The target is a bacterial HepT-like domain-containing protein.

Target sequence: MSKDELIEDIKIEIENLERLKEEMKVLLEKIGVQPGFVEIRAAASILHDFYSGVEKIFERIAINIDKNLPKGENCHIELLSQMAKPFPKIREPVISENLFQNLKEYLKFRHLFRHLYGFELKWDRFKELCIKLEDIFISLKSEIERFLKEKNCL

Starting nanobody, numbered sequentially along the chain: QVQLQESGGGLVQPGGSLRLSCAASGFPFSKSIMYWVRQAPEKGLEWVSTIFDDESSIYYKESVKGRFTVSRDNAKNTLYLQMNSLKPEDAAQYYCATDLDDPDGNEKTYRGQGTQVTVSS

Here is the predicted structure of the unmutated complex.
Amino acid sequence: MSKDELIEDIKIEIENLERLKEEMKVLLEKIGVQPGFVEIRAAASILHDFYSGVEKIFERIAINIDKNLPKGENCHIELLSQMAKPFPKIREPVISENLFQNLKEYLKFRHLFRHLYGFELKWDRFKELCIKLEDIFISLKSEIERFLKEKNCL
Amino acid sequence: QVQLQESGGGLVQPGGSLRLSCAASGFPFSKSIMYWVRQAPEKGLEWVSTIFDDESSIYYKESVKGRFTVSRDNAKNTLYLQMNSLKPEDAAQYYCATDLDDPDGNEKTYRGQGTQVTVSS
Repeated sequence: MSKDELIEDIKIEIENLERLKEEMKVLLEKIGVQPGFVEIRAAASILHDFYSGVEKIFERIAINIDKNLPKGENCHIELLSQMAKPFPKIREPVISENLFQNLKEYLKFRHLFRHLYGFELKWDRFKELCIKLEDIFISLKSEIERFLKEKNCL
Repeated sequence: QVQLQESGGGLVQPGGSLRLSCAASGFPFSKSIMYWVRQAPEKGLEWVSTIFDDESSIYYKESVKGRFTVSRDNAKNTLYLQMNSLKPEDAAQYYCATDLDDPDGNEKTYRGQGTQVTVSS
């Protein structure tokens, strides 16, 4: 994949993440204090899709820059950790330690979402992730754009 | 090759205790999310508990919270479930599980053969 194709793919995914962040903002304005069952499921779906989109970006970096996507023994934590650390002789970290810790909470939610019945989702358990989503997106976009600029991709 | 083997099930009276073990091999256990699911007769799989690689991020199904304790020993590649104050509704086949991506990037769930927990007076 060319440098320009990589940048465009990442830009498209950032635009998708921005759309998800806006959908959450609209949803939170409708909920007020206590969401109904439909709103809980919508919010959980947005969070799940957000982390999936984050992983698409990190997978593109792992494949096209690191030349190393965790294989055979892949787990979602390994990919996230790879982005928070320098890859020897290739690049500096893609994301800060602070962003890594925050994104790990969205990864943990993804796991729970995939294994719980919808009626087991408790608003108090994940509402903070919903509220923080805009700030997390802003940090992610900023750090990815800084990383691409440092690799002379921007 | 991924292998998971559960043990420690059995017959107990209500209020009793059991400790389940899951021996794991063929993947980087210490970096993997590990979880327990269970299946009662004629019911679907039900998530019970999850423990993350850092051992401090632990989650329980509400009905078992305070009674069950999940733990792991990364040096021995072993997952545990301590079950206290067992109730008839806890009777099930218990499985340990993990989700790993295959070489094609598809996520796959791995579970063992399970171990039976029976609770009867």

All structures and outcomes here come from comparing computed models, and none is measured.

## Variant 1

Problem: What does Pro28Lys, in CDR1, do to the starting nanobody?

Solution: It is predicted to strengthen binding and becomes the running best. Proline rested against target Glu73, whereas lysine forms a salt bridge with Glu78, so a positive charge may suit this acidic patch. Binder Leu100 also gains contact with target Asn74 and Cys75.

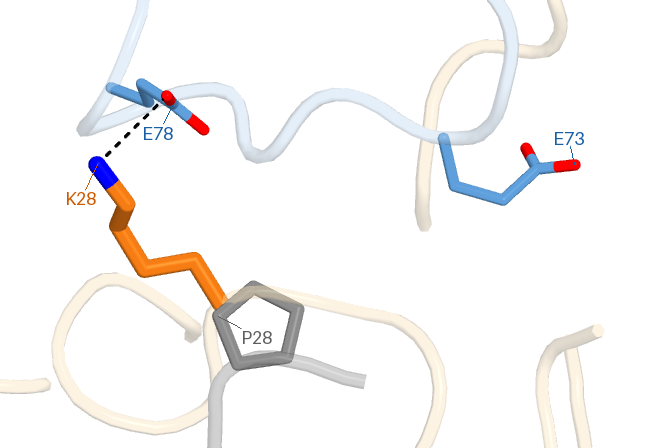
Pro28Lys, with the old side chain gray, the new one orange, and target Glu73 and Glu78 blue. Only one of the repeated predictions is pictured each time, with dashes for its possible hydrogen bonds; only those that persist from model to model count as bonds in the text.

## Variant 2

Problem: How does Phe52His + Tyr59Asp, in CDR2, fare?

Solution: The pair is predicted to bind much more weakly and is dropped. Phe52 lay against target Lys108 and His111, and Tyr59 against Leu112. The variant cannot be placed reliably, and neither swap can be blamed alone.

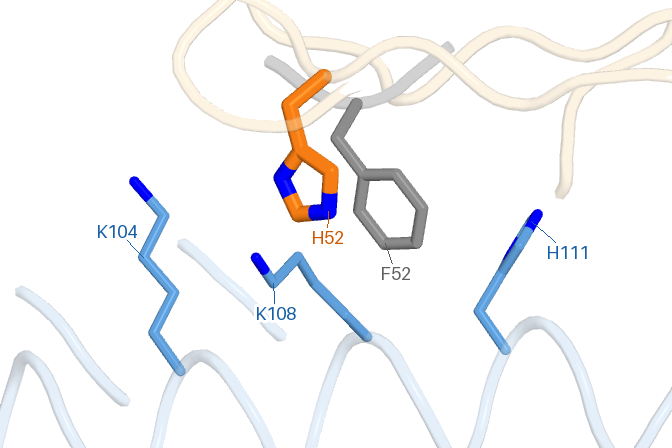
Phe52His beside target Lys104, Lys108 and His111.

## Variant 3

Problem: What follows from Ile33Phe in CDR1?

Solution: This variant is predicted to bind more tightly and becomes the running best. Isoleucine touched target Ile77, Leu107 and His111; phenylalanine trades Ile77 for Lys108. Its broad ring probably covers this helical face better. Binder Phe52 also reaches target Leu112, and binder Tyr59 reaches target Arg125.

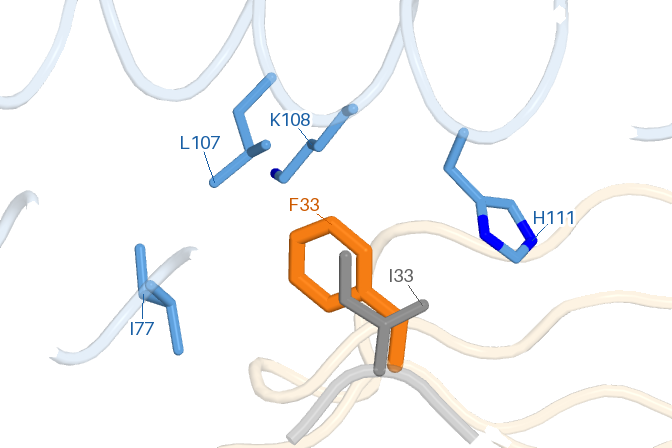
Ile33Phe with target Ile77, Leu107, Lys108 and His111.

## Variant 4

Problem: Does Leu100Val, in CDR3, change anything?

Solution: It is predicted to weaken binding, so leucine stays. Leucine touched target Glu73 and Cys75, while valine meets Gly72 and Glu73, perhaps being too short to reach Cys75.

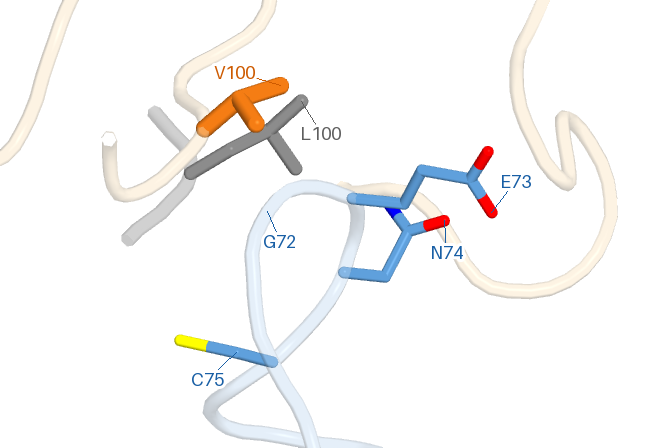
Leu100Val along target Gly72 to Cys75.

## Variant 5

Problem: What happens with Phe52Lys in CDR2?

Solution: The variant is predicted to bind far more weakly and is set aside. Phenylalanine contacted target Lys108, His111 and Leu112, and no dependable arrangement emerges with lysine. Losing the ring and bringing a positive charge near target Lys108 could both contribute.

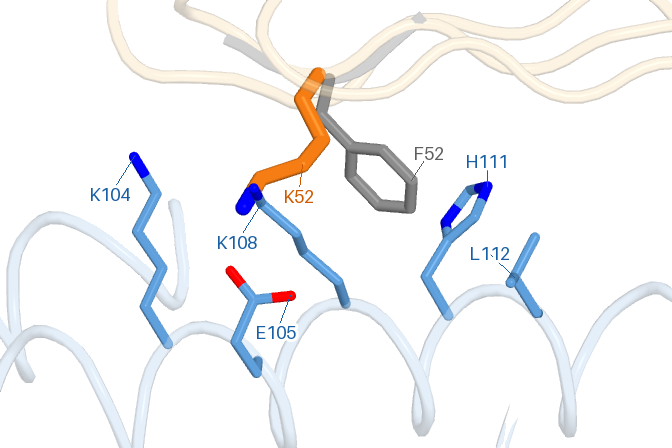
Phe52Lys laid onto the earlier design's pose, near target Lys108, His111 and Leu112.

## Variant 6

Problem: How does Tyr35Phe + Asp101Ser, spanning CDR1 and CDR3, compare?

Solution: Together the swaps are predicted to strengthen binding, and both are kept. Phe35 retains tyrosine's contacts with target His111 and His115, suggesting the hydroxyl is dispensable. Ser101 loses aspartate's backbone hydrogen bond to target Asn74 and only grazes that loop. Binder Pro103 gains contact with target Lys71, but which swap helps is unresolved.

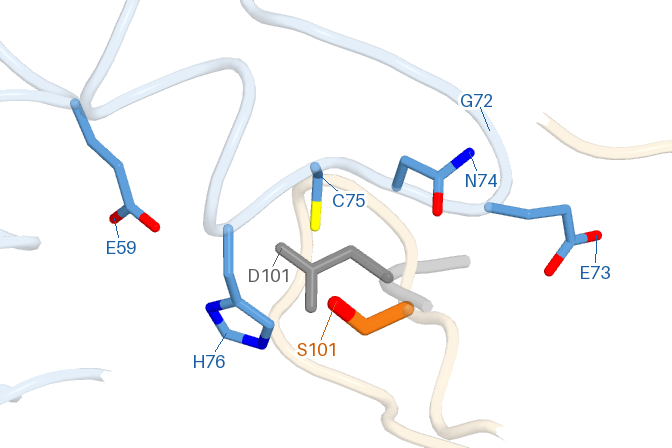
Asp101Ser near target Gly72 to His76.

## Variant 7

Problem: What comes of Phe27Ile + Phe33Leu, both in CDR1?

Solution: The combination is predicted to weaken binding greatly and is discarded. Position 27 hardly meets the target either way. Leu33 keeps target His111 but loses Leu107 and Lys108, and binder Glu107 loses its salt bridge to target Arg114. Position 33 seems the likelier cause, though this pair cannot establish that.

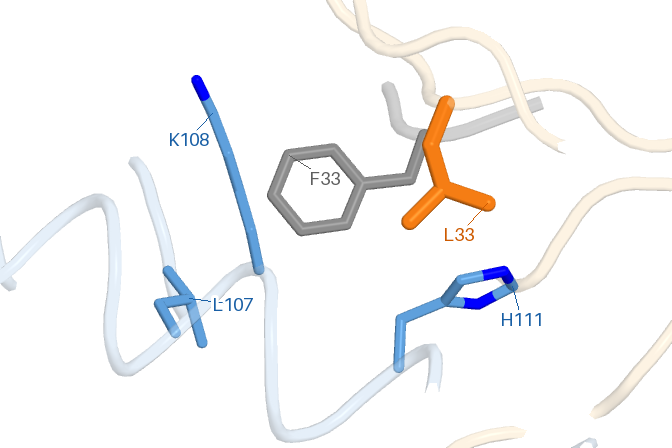
Phe33Leu with target Leu107, Lys108 and His111.

## Variant 8

Problem: What is the effect of Asp54Tyr in CDR2?

Solution: The nanobody is predicted to bind much more weakly, so aspartate remains. Tyrosine lies against target Ile77, Lys104 and Lys108 but gives up the salt bridge to Lys108. Binder Lys28 also loses target Glu78, and binder Phe33 loses target Leu107. Charge pairing appears more useful here than bulk.

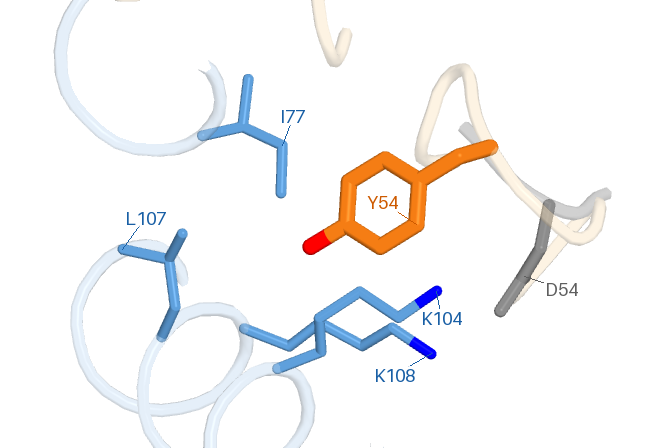
Asp54Tyr among target Ile77, Lys104, Leu107 and Lys108.

## Variant 9

Problem: How does the nanobody respond to Phe52Val in CDR2?

Solution: Valine is predicted to weaken binding sharply and is not kept. The complex cannot be modelled with confidence. Valine is hydrophobic but presumably too small to span target Lys108, His111 and Leu112 as the ring does.

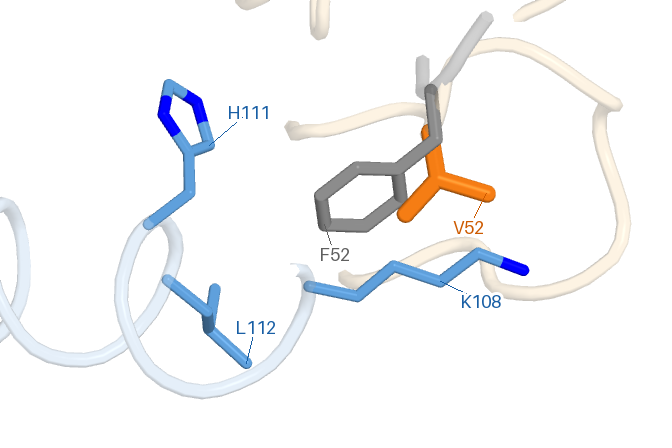
Phe52Val facing target Lys108, His111 and Leu112.

## Variant 10

Problem: Where does Ser101Asn, in CDR3, rank?

Solution: It is predicted to bind more tightly and becomes the running best. Where serine only skimmed the target loop, Asn101 makes a backbone-to-backbone hydrogen bond with target Asn74. Aspartate made this bond too, so asparagine may support the same loop shape without the negative charge.

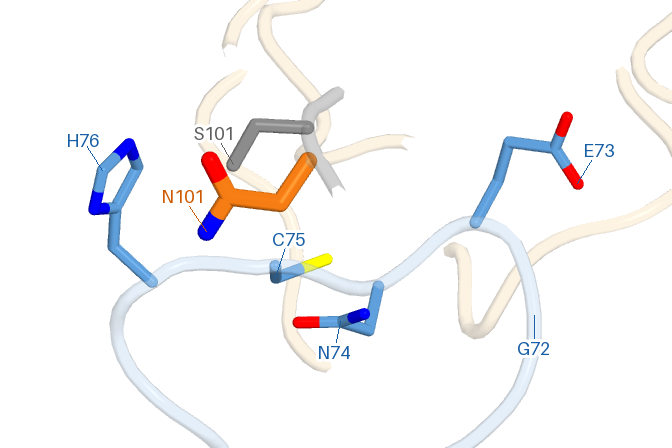
Ser101Asn alongside target Gly72 to His76.

## Variant 11

Problem: Phe52Tyr adds a hydroxyl in CDR2. With what result?

Solution: The variant is predicted to bind far more weakly, and phenylalanine stays. Tyrosine still touches target Lys108 and hydrogen-bonds to its backbone, but leaves His111 and Leu112. Binder Thr50 also loses its hydrogen bond to target His111. Satisfying the hydroxyl seems to pull the ring out of place.

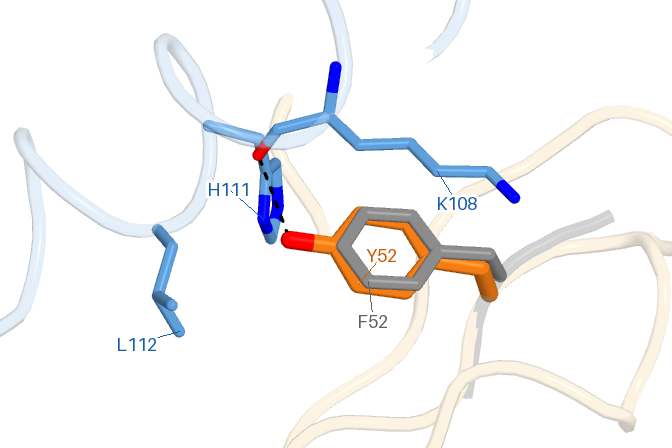
Phe52Tyr with target Lys108, His111 and Leu112.

## Variant 12

Problem: What does Ser32Tyr do in CDR1?

Solution: It is predicted to weaken binding markedly and is dropped. Serine scarcely reached target Cys75; tyrosine presses against it and hydrogen-bonds to the backbone of Glu73. However, binder Lys28 loses target Glu78 and binder Val2 loses target Glu73, suggesting that the large ring displaces its neighbours.

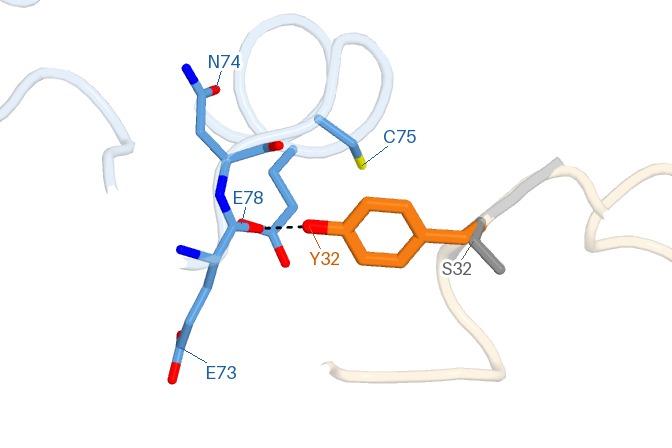
Ser32Tyr near target Glu73, Asn74, Cys75 and Glu78.

## Variant 13

Problem: How does Ser57Gly + Asp102Ile, in CDR2 and CDR3, perform?

Solution: This pair is predicted to bind more weakly, leaving the running best unchanged. Glycine removes serine's hydrogen bond to target Lys108, although binder Ser56 forms one instead. Position 102 stays at the margin, near target Glu73. The contacts do not clearly explain the loss.

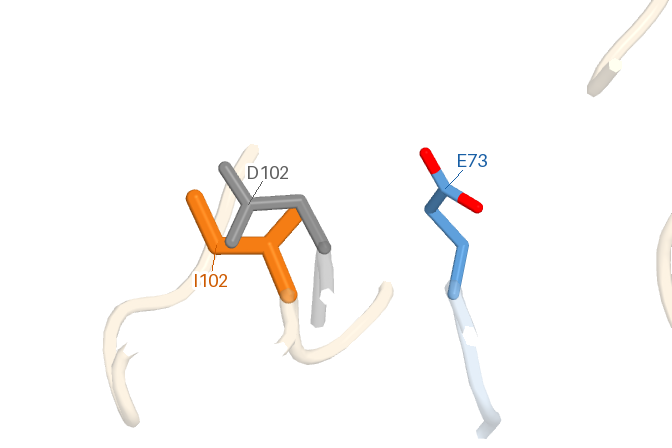
Asp102Ile beside target Glu73.

## Variant 14

Problem: What about Lys28Thr in CDR1?

Solution: Threonine is predicted to weaken binding, so lysine is retained. Hydrogen bonds to target Glu73 replace the salt bridge with Glu78, and binder Leu100 loses target Asn74 and Cys75. Lysine may seat this region better than either threonine or proline.

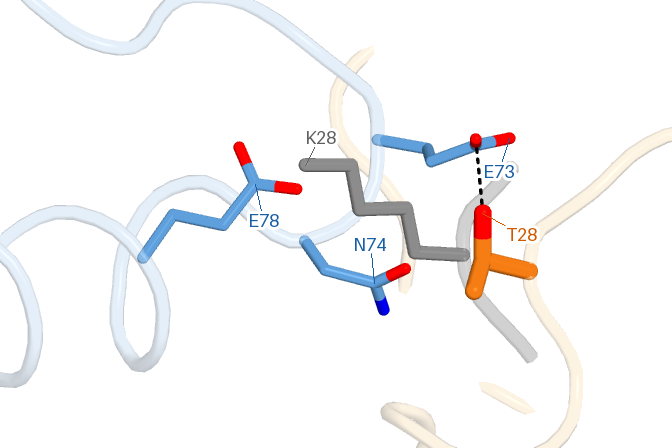
Lys28Thr with target Glu73, Asn74 and Glu78.

## Variant 15

Problem: How does Lys31Ser, also in CDR1, turn out?

Solution: It is predicted to leave binding about the same and is not adopted. Lysine only brushed target Cys75 and Ile77, while serine settles against Cys75. Binder Lys28 loses its salt bridge to target Glu78, so either the changes offset each other or that bridge alone matters little.

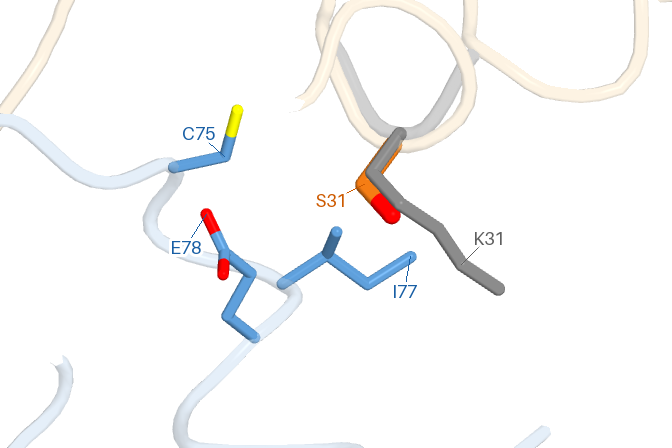
Lys31Ser near target Cys75, Ile77 and Glu78.

## Variant 16

Problem: What results from Thr50Asn + Asn101His, in CDR2 and CDR3?

Solution: The variant is predicted to bind much more weakly, and neither swap is kept. Asn50 loses threonine's packing and hydrogen bond with target His111. His101 shifts the backbone bond from target Asn74 to Glu73 and adds contacts with Gly72, Cys75 and His76. The loss at target His111 may outweigh these additions, but the swaps are not tested separately.

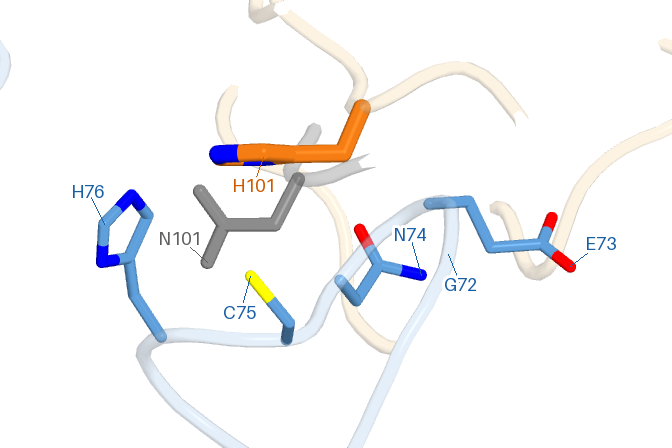
Asn101His along target Gly72 to His76.

## Variant 17

Problem: What does Phe33Leu, in CDR1, do by itself?

Solution: Alone, it is predicted to weaken binding greatly, so the ring stays. Leucine again holds target His111 but not Leu107 or Lys108. With isoleucine also ranking below phenylalanine, this site seems to need more than hydrophobicity, probably a broad, flat surface.

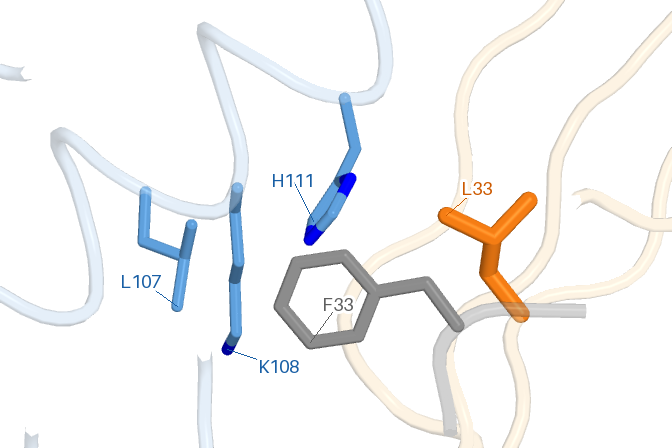
Phe33Leu facing target Leu107, Lys108 and His111.

## Variant 18

Problem: How does Phe52Asp fare in CDR2?

Solution: It is predicted to bind far more weakly and is discarded. No reliable placement emerges. Aspartate could in principle pair with target Lys108, but it probably cannot replace the ring's packing against Lys108, His111 and Leu112.

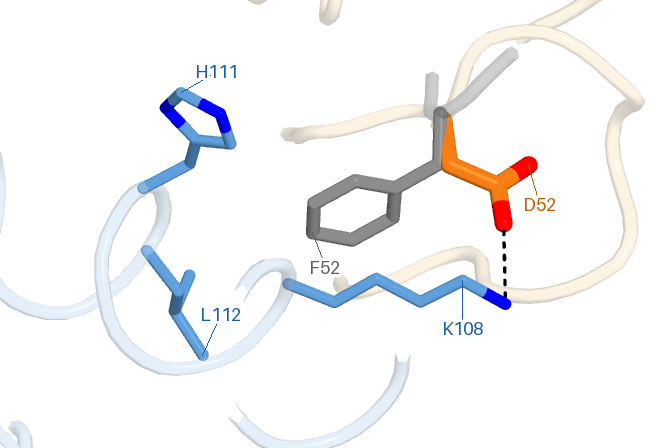
Phe52Asp beside target Lys108, His111 and Leu112.

## What the predictions favor

The overall best is variant 10, which differs from the start by Pro28Lys + Ile33Phe + Tyr35Phe + Asp101Asn and is predicted to bind much more tightly.

Its sequence: QVQLQESGGGLVQPGGSLRLSCAASGFKFSKSFMFWVRQAPEKGLEWVSTIFDDESSIYYKESVKGRFTVSRDNAKNTLYLQMNSLKPEDAAQYYCATDLNDPDGNEKTYRGQGTQVTVSS

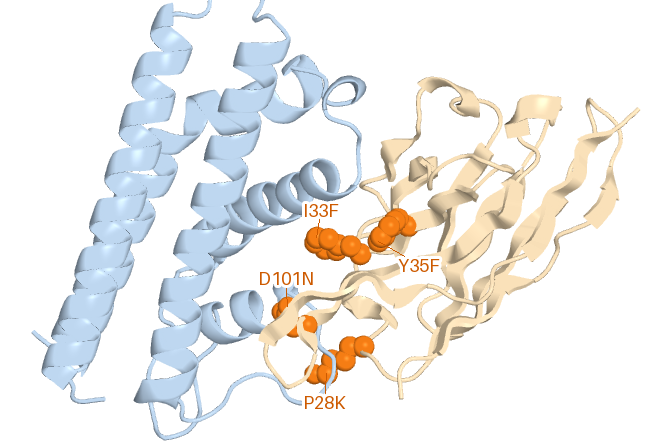
The whole final complex, with the target pale blue, the binder pale orange, and side chains that differ from the start as orange spheres.

The predictions favor aromatic packing on the target helix around His111. Binder Phe33 and Phe52 outrank every alternative tried, and even tyrosine fares poorly at 52. Beside them, binder Phe35 and Trp47 cover target His115, and binder Thr50 hydrogen-bonds to target His111.

Around this core, the models pair acidic binder residues with basic target ones: Asp54 with Lys108, Asp53 with Lys104, and Glu107 with Arg110 and Arg114, although only Asp54 is tested by a swap. Along target Gly72 to Glu78, they favor a binder with lysine at 28, leucine at 100 and asparagine at 101.

The swaps to avoid, by these predictions, are those that replace the phenylalanine at 33 or 52, or put a bulky tyrosine at 32 or 54. A new contact tends not to pay when established ones are lost to make room for it.